User: The target is D,D-heptose 1,7-bisphosphate phosphatase from a Saprospiraceae bacterium.

Target sequence: MKKQISIFLDRDGIINQQIENDYVKSIPEFVFRPDFLSEIQYLANSSNFIIVVTNQQGIGKKRMTQEALQKIHDYMVSETIAVGGRIDAVYHCPHLIDQNCNCRKPKTGMIEQAFKDFPKLKQDILIMIGDSPGDIEAAKSAGLISVGMIKYKNDNRFQDINPDYIIESLAQLRTEVLPAILNN

Starting nanobody, numbered sequentially along its chain: QVQLVESGGGLVQAGGSLRLSCAASESLDDFRFIGWFRQAPGPEREFVATIVILFDKKYYRNSVKGRFTISRDNAKNTVYLQMNNMKPEDTAVYYCAATLESSRNRGRGYDYWGQGTQVTVSS

This is the structural model for those sequences.
């Protein structure tokens, strides 16, 4: 293939089911989205790097420990490998919103750290998939193609920001988004 | 060309221990991933353990976590799998697998495979 793609994924709402008004704090609370499990092998085959970037304010709020998050992320990656997928790195921001850090999305510090760790990313077409306006803003600020995930057809979460693509499931990366990007 | 050579397989009683070695023809720092898969009769090769070299991060199949430990010795270009408290279901051919950091390989990211070493756990 002529062009190479690398993907940045949000975690909550993209890889796993969100918990309403709460955080995933343990492995039993981490429930994979079915479309992630079914599509991750294809995405791994189509992508040079697959990188997770996730805001985890629950650590700053002391709702969970760094060790608990590490166990969750170890589980996430191990189960991804077990189903034939791949995650090349996981970055998280543990900070409170008020701490004015550089890593919490919509800021780009986690994406910038991935560029430092994987310089070859700059040779690739870069895509970010997220389910919040902050993910889309981070993608735009970092020069990534932005893909917004919605739950239903009239979902207005992106009404004040314009993702390059809007999808309802990761299957649409395979059927719509990647074909459109690669045929260009 | 990268070569991976497994050793240390054999017969062990249930509850016993065995240590596998994988000697690489390249510096371990040249790899993106290096680790272990296994194949019992019938099913495809299944993931056991891997090291993500850049971060020195180790991942394990859930069924072996706490019993198996992956490690490396950079001076010997060798990766180890220490297998403790072994069970009959651990019986398989164990393969070392890797890809170079320079590779733009896709899929699971493992381009190079050893020939395998048989591990048999008797009850």
């Amino acid at each position: 293939m002529k062009k190479q793609i690398s993907i940045f994924l949000d975690r909550d709402g993209i890889i796993n089911q969100q918990i309403e008004n709460d955080y995933v704090k343990s492995i039993p609370e981490f429930v994979f989205r079915p479309d992630f499990l079914s599509e991750i092998q294809y995405l791994a085959n189509s992508s040079n790097f697959i990188i997770v970037v996730t805001n985890q304010q629950g650590i700053g709020k002391k709702r969970m420990t760094q060790e608990a998050l590490q166990k969750i992320h170890d589980y996430m990656v191990s189960e991804t490998i077990a189903v034939g997928g791949r995650i090349d790195a996981v970055y998280h921001c543990p900070h409170l919103i008020d701490q004015n850090c550089n890593c919490r999305k919509p800021k780009t510090g986690m994406i910038e750290q991935a560029f430092k760790d994987f310089p070859k990313l700059k040779q690739d077409i870069l895509i970010m998939i997220g389910d919040s306006p902050g993910d889309i803003e981070a993608a735009k600020s970092a020069g990534l193609i932005s893909v917004g995930m919605i739950k239903y057809k009239n979902d207005n979460r992106f009404q004040d920001i314009n993702p390059d693509y809007i999808i309802e499931s990761l299957a649409q990366l395979r059927t719509e988004v990647l074909p459109a990007i690669l045929n260009n | 060309q990268v070569q991976l050579v497994e050793s240390g397989g054999g017969l062990v009683q249930a509850g016993g221990s065995l240590r596998l070695s994988c000697a690489a023809s390249e510096s371990l720092d040249d790899f993106r991933f290096i680790g272990w898969f296994r194949q019992a009769p019938g099913p495809e090769r299944e993931f056991v353990a891997t090291i993500v070299i850049l971060f020195d991060k180790k991942y394990y199949r859930n069924s072996v976590k706490g019993r198996f430990t992956i490690s490396r010795d950079n001076a010997k270009n060798t990766v180890y799998l220490q297998m403790n408290n072994m069970k009959p279901e651990d019986t398989a051919v164990y393969y070392c697998a890797a890809t170079l950091e320079s590779s733009r390989n896709r899929g699971r990211g493992y381009d190079y495979w050893g020939q395998g070493t048989q591990v048999t756990v008797s009850s």

Advisor: Every structure and outcome here reflects a computed prediction of the interface, not a laboratory measurement.

User: Is p.Arg106Pro, in the binder's CDR3, an upgrade?

Advisor: Yes, a predicted upgrade, and it becomes the working design. Arginine lies against target Ser46 and Ser47, whereas proline rests on Asn48 in the adjoining loop. Proline restricts the backbone, so it may hold CDR3 in a shape that suits this surface.

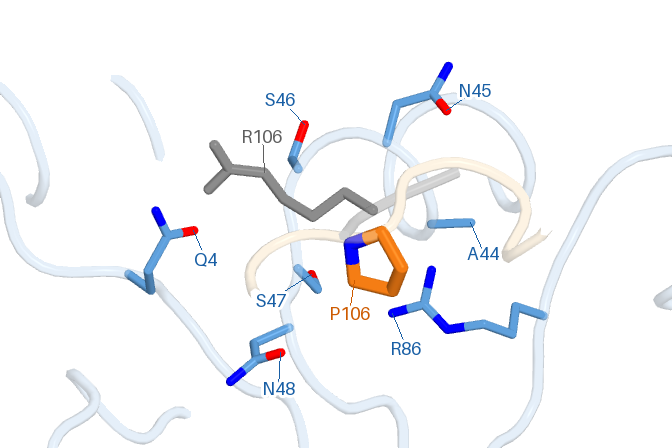
The p.Arg106Pro edit, with the old side chain gray, the new one orange and target residues, including Ser46, Ser47 and Asn48, blue. Only one of the repeated predictions is pictured each time, with dashes for its possible hydrogen bonds; the text goes by what most predictions agree on, which may be fewer bonds.

User: Does p.Leu54Phe, in CDR2, enhance affinity over the working design?

Advisor: No, predicted affinity is comparable, so leucine stays. Leucine touches target Asp117 and Phe118. Phenylalanine keeps only Asp117, which binder Phe55 stops touching. The larger ring appears to add no useful packing.

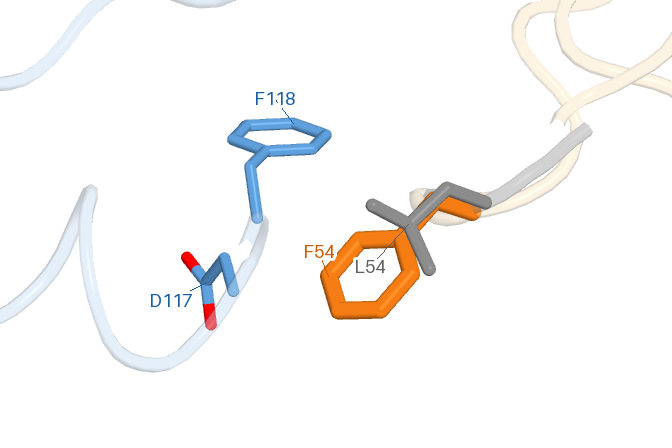
The p.Leu54Phe edit beside target Asp117 and Phe118.

User: Describe the change in predicted affinity from p.Ser102Leu in CDR3.

Advisor: Predicted affinity falls sharply, and serine stays. Both residues merely graze target Lys120, so the contacts do not explain the drop.

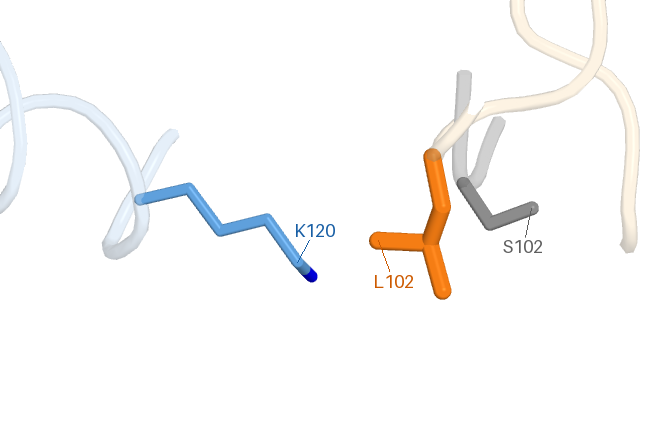
The p.Ser102Leu edit near target Lys120.

User: Does p.Phe33His + p.Val52Arg, in CDR1 and CDR2, undermine what the working design does well?

Advisor: Yes, it undermines predicted binding, and the pair is dropped. Binder Phe33 originally lies against target Arg86 and Asp88, with binder Val52 just brushing Asp88. The variant docks differently: both new residues hydrogen-bond to target Ser78, and the histidine also meets Ile81 and Ala82 on that helix. Neither edit can be blamed alone.

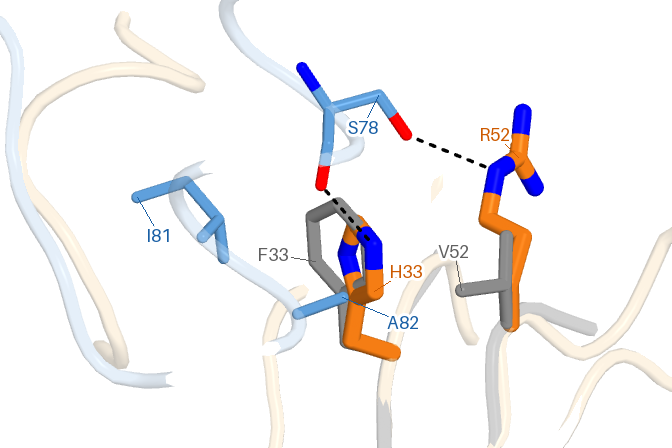
The p.Phe33His + p.Val52Arg edits near target Ser78, Ile81 and Ala82, with the old binder overlaid on the new pose.

User: Is p.Gly107Phe, in CDR3, better, worse or the same for binding?

Advisor: Worse, as predicted here, so glycine stays. Its backbone hydrogen bond to target Arg86 gives way to phenylalanine packing against target Asn45. The loop may need glycine's small size or flexibility to approach closely.

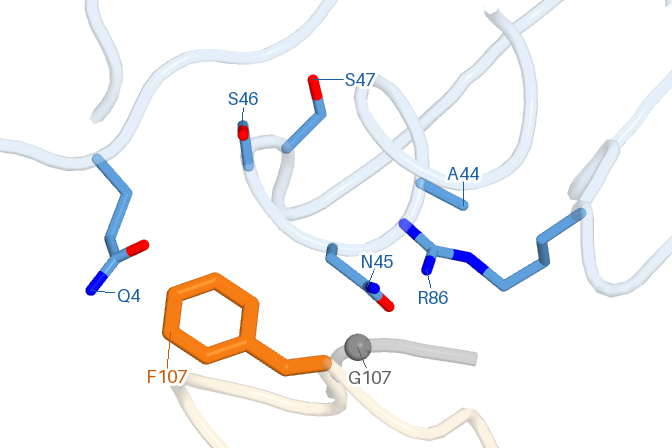
The p.Gly107Phe edit with target Asn45, Ser46 and Arg86.

User: Is p.Val52Arg + p.Leu54Ile, both in CDR2, an upgrade?

Advisor: Yes, a computed upgrade, and both join the working design. Where valine hardly reaches target Asp88, arginine is long enough to hydrogen-bond to its backbone. Isoleucine keeps the hydrophobic contact with target Phe118. Binder positions 54 and 55 both lose target Asp117, while the binder's framework Phe47 gains target Ala82. The new hydrogen bond plausibly helps, but the credit belongs to the pair.

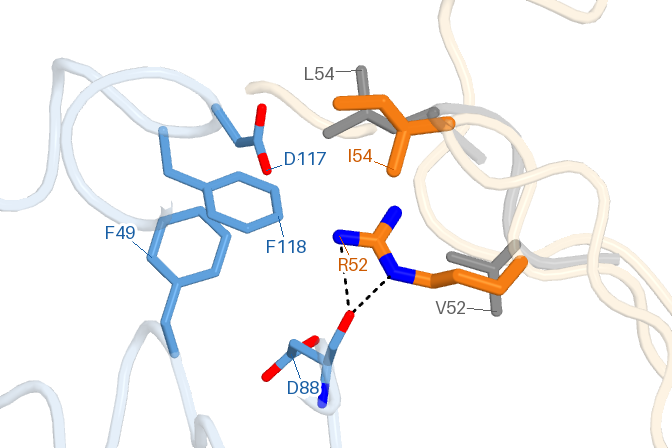
The p.Val52Arg + p.Leu54Ile edits with target Phe49, Asp88, Asp117 and Phe118.

User: Does the p.Pro106Trp design show enhanced affinity?

Advisor: No, modelled affinity is greatly diminished, and proline stays. In this comparison proline lightly touches target Arg86, while tryptophan lies against target Lys2 and Ser46 and hydrogen-bonds to Gln4. Those contacts apparently cannot make up for losing a compact residue that constrains the loop.

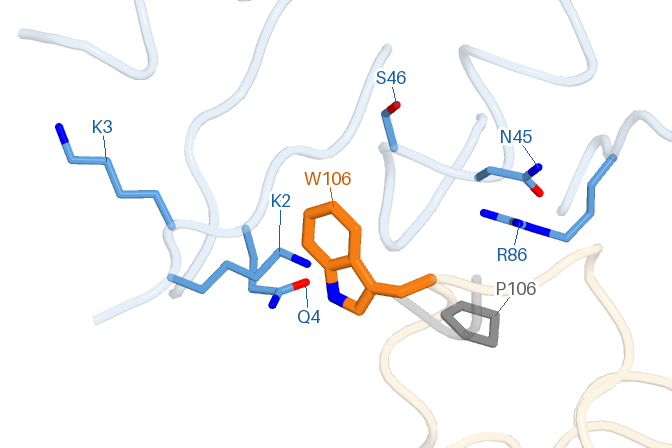
The p.Pro106Trp edit with target Lys2, Gln4, Ser46 and Arg86.

User: How does predicted affinity change with p.Phe55Gln + p.Ser103Thr, in CDR2 and CDR3?

Advisor: Predicted affinity falls steeply, and neither edit is kept. Binder Phe55 sits against target Ala89 and Phe118, and binder Ser103 skims target Asn48. Neither replacement holds a stable contact. Binder Tyr59 also loses target Asp74, and binder Arg104 its salt bridge to target Asp124. Removing an aromatic ring from a hydrophobic patch is a plausible cost, though threonine may contribute.

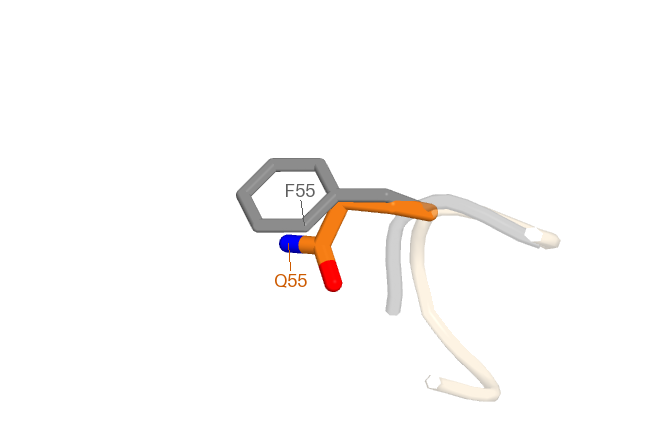
The p.Phe55Gln edit, with the old binder overlaid on the new pose and no target residue near enough to draw.

User: Does p.Lys58Thr, in CDR2, undermine the working design?

Advisor: No, it is predicted to keep pace, and lysine stays. Neither residue consistently touches the target, which may explain the tolerance. Binder Phe47 loses target Ala82 at no evident cost.

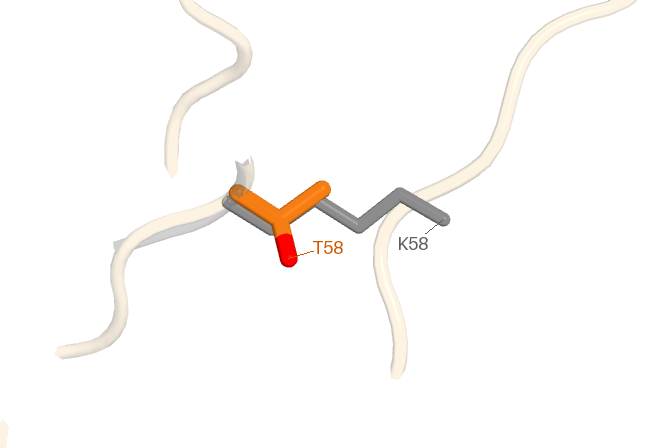
The p.Lys58Thr edit, with no target residue near enough to draw.

User: Is p.Arg108Gly, in CDR3, better, worse or the same?

Advisor: About the same in predicted binding, so arginine stays. Its backbone hydrogen bond to target Asn45 gives way to glancing contacts with target Ala44, Asn45 and the loop from Gly84 to Arg86. The long side chain seems dispensable.

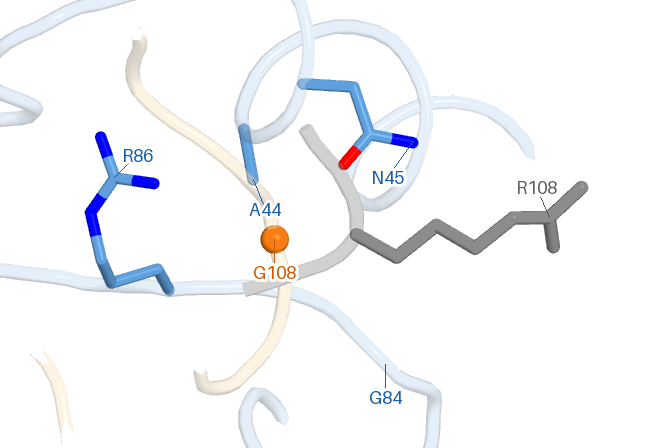
The p.Arg108Gly edit near target Ala44, Asn45, Gly84 and Arg86, with the old binder overlaid on the new pose.

User: Is p.Ser102Asn + p.Gly107Arg an upgrade?

Advisor: No, a large predicted downgrade, and both are discarded. Serine brushes target Lys120, and glycine here brushes target Ala44 and Asn45. Neither replacement finds a lasting partner, and the salt bridge from binder Arg104 to target Asp124 disappears. The effects cannot be separated, but both positions also fare poorly when enlarged individually.

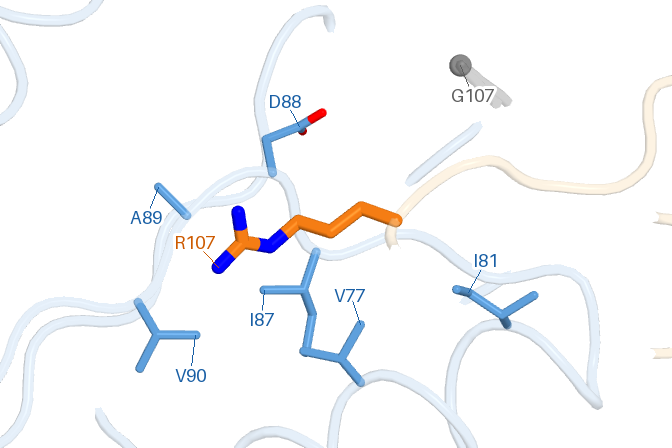
The p.Gly107Arg edit near target Val77, Ile81 and Asp88, with the old binder overlaid on the new pose.

User: Does p.Tyr110Ala, in CDR3, enhance affinity?

Advisor: Yes, predicted affinity is enhanced, and alanine enters the working design. Neither residue has a persistent target contact, so the contacts leave the gain unexplained. Removing the ring might let CDR3 settle more favorably.

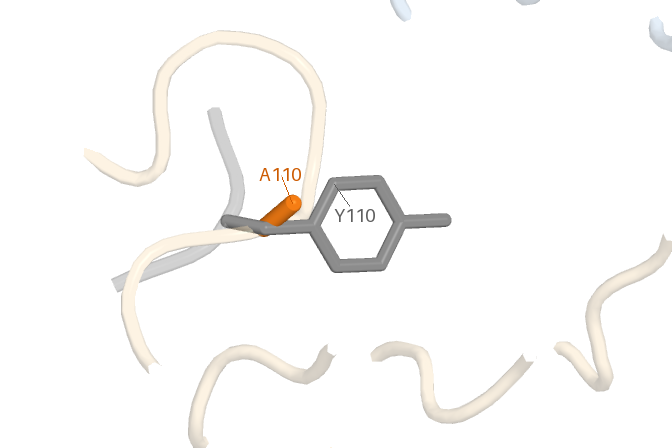
The p.Tyr110Ala edit, with no target residue close enough to show.

User: Describe the change in predicted affinity from p.Arg32Leu in CDR1.

Advisor: Predicted affinity plunges, so arginine stays. It hydrogen-bonds to the backbone and side chain of target Asn48, rests against Phe49 and forms a salt bridge with Asp88, despite the like charge of target Arg86 nearby. With leucine, the binder cannot be placed reliably. Leucine's side chain offers neither charge nor hydrogen bonds, so an anchor is probably lost.

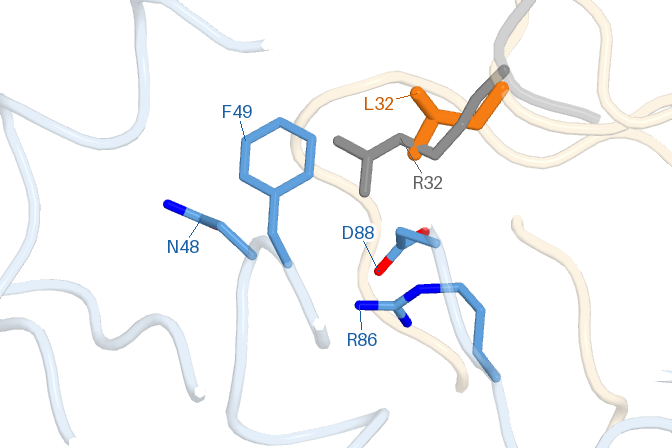
The p.Arg32Leu edit with target Asn48, Phe49, Arg86 and Asp88.

User: Does p.Thr50Ile + p.Arg52Lys, in CDR2, undermine the working design?

Advisor: Yes, it severely undermines predicted binding, and neither is adopted. Isoleucine packs against target Ile81, which threonine only grazes. Lysine hydrogen-bonds to the backbone of target Ile87, whereas arginine reaches that of Asp88.

Binder Ile54 and Phe55 gain target Asp117, and binder Glu101 forms a salt bridge with target Lys120. However, binder Phe33, Phe55 and Arg108 lose target Arg86, Ala89 and Gly84, respectively. Packing along that stretch may matter more than the gains, though neither edit is isolated.

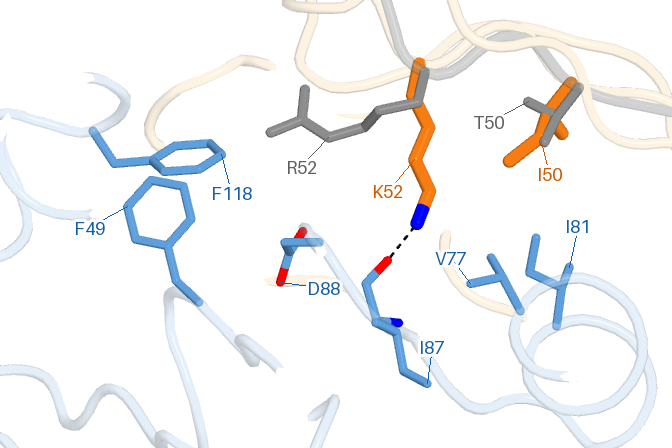
The p.Thr50Ile + p.Arg52Lys edits with target Ile81, Ile87 and Asp88.

User: Is p.Ile54Asn better, worse or the same?

Advisor: Worse in the prediction, so isoleucine stays. Asparagine gives up target Phe118 without finding a stable substitute. Binder Asn105 also trades its hydrogen bond to the backbone of target Asn45 for one to Gln4, and binder Pro106 loses target Asn48. Since leucine, phenylalanine and isoleucine are all tolerated, position 54 appears to prefer a hydrophobic side chain.

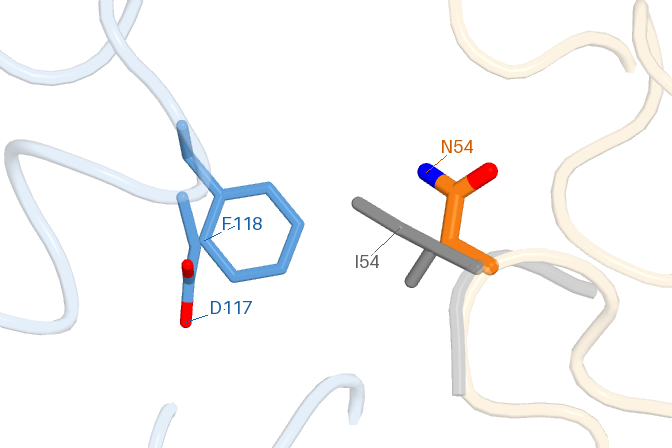
The p.Ile54Asn edit beside target Asp117 and Phe118.

User: Is p.Tyr59Ala, in CDR2, an upgrade?

Advisor: No, a major computed downgrade, and tyrosine stays. It lies across Asp74, Val77 and Ile81 on one face of a target helix, while the alanine design has no dependable docking arrangement. A methyl group probably cannot cover that surface as the broad ring does.

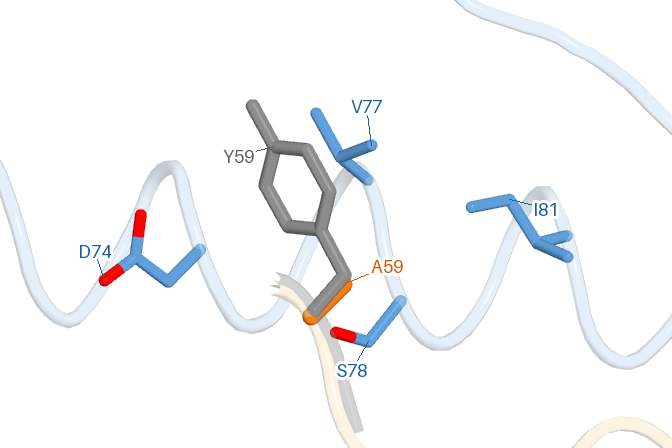
The p.Tyr59Ala edit near target Asp74, Val77 and Ile81, with the variant overlaid on the earlier pose.

User: Does the p.Ser103Tyr design show enhanced affinity?

Advisor: No, expected affinity is much diminished, so serine stays. Serine only skims target Asn48, yet with tyrosine the binder's placement becomes uncertain. The ring may crowd the interface or reshape CDR3, though no contacts confirm this.

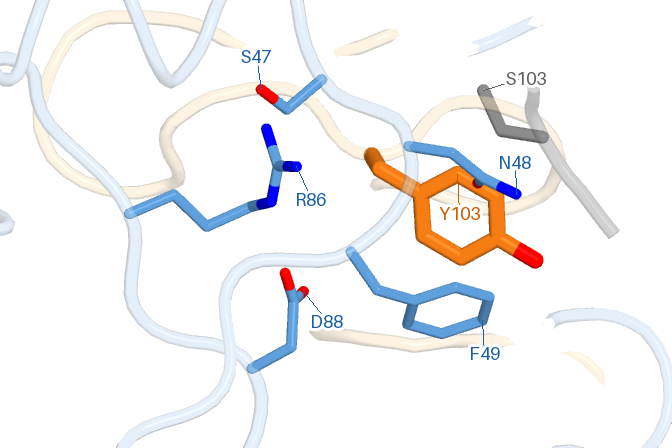
The p.Ser103Tyr edit near target Asn48, Phe49 and Arg86, with the variant overlaid on the earlier pose.

User: What happens to predicted affinity with p.Arg52Ser + p.Gly107Leu?

Advisor: Predicted affinity falls a long way, and the working design is unchanged. Binder Arg52 hydrogen-bonds to the backbone of target Asp88, and the backbone of binder Gly107 to target Arg86. The variant yields no trustworthy pose. Serine may be too short and leucine too bulky, but their shares of the loss are unknown.

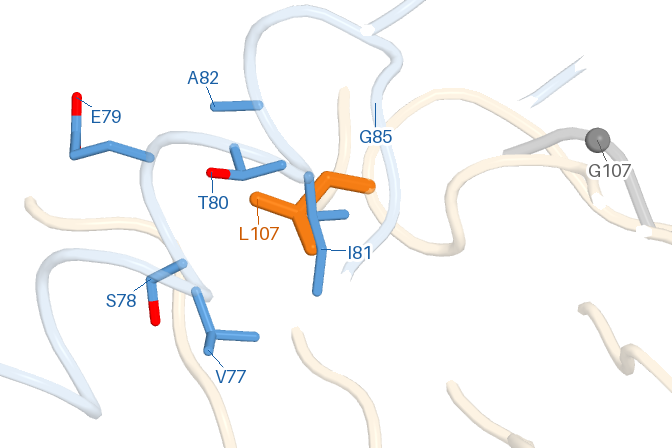
The p.Gly107Leu edit near target Ser78, Ile81 and Gly85, with the variant overlaid on the earlier pose.

User: Which design is best overall, and what does this target want from a binder?

Advisor: The best carries p.Val52Arg + p.Leu54Ile + p.Arg106Pro + p.Tyr110Ala. It is predicted to bind far better than the starting nanobody, with a confidently modelled interface.

Final sequence: QVQLVESGGGLVQAGGSLRLSCAASESLDDFRFIGWFRQAPGPEREFVATIRIIFDKKYYRNSVKGRFTISRDNAKNTVYLQMNNMKPEDTAVYYCAATLESSRNPGRGADYWGQGTQVTVSS

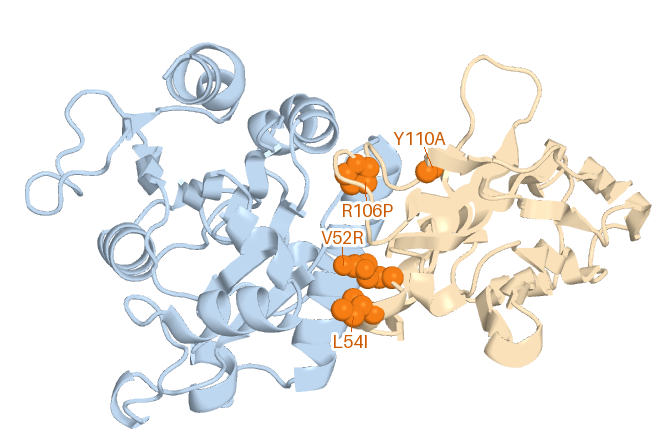
The whole final complex, with the target pale blue, the binder pale orange and side chains that differ from the start as orange spheres.

The predictions favor two binder anchors: Arg32, offering charge and hydrogen bonds to target Asp88 and Asn48, and aromatic Tyr59, covering the target helix at Asp74, Val77 and Ile81. Binder Phe47, Lys57 and Tyr60 support that helix contact through packing, a salt bridge and a backbone hydrogen bond, respectively.

They also favor a hydrophobic residue at binder position 54, near target Phe118. Evidence from paired edits supports keeping binder Phe55 against target Ala89 and Phe118, binder Phe33 against target Arg86, and binder Arg52 at the backbone of target Asp88.

In the binder's CDR3, the predictions favor compact residues: serine at 102 and 103, proline at 106, glycine at 107 and alanine at 110. Binder positions 58 and 108 each tolerate the substitution tried. The changes to avoid are stripping either anchor, making the hydrophobic CDR2 patch polar, and adding bulk at 102, 103, 106 or 107, even when the larger side chain makes new contacts.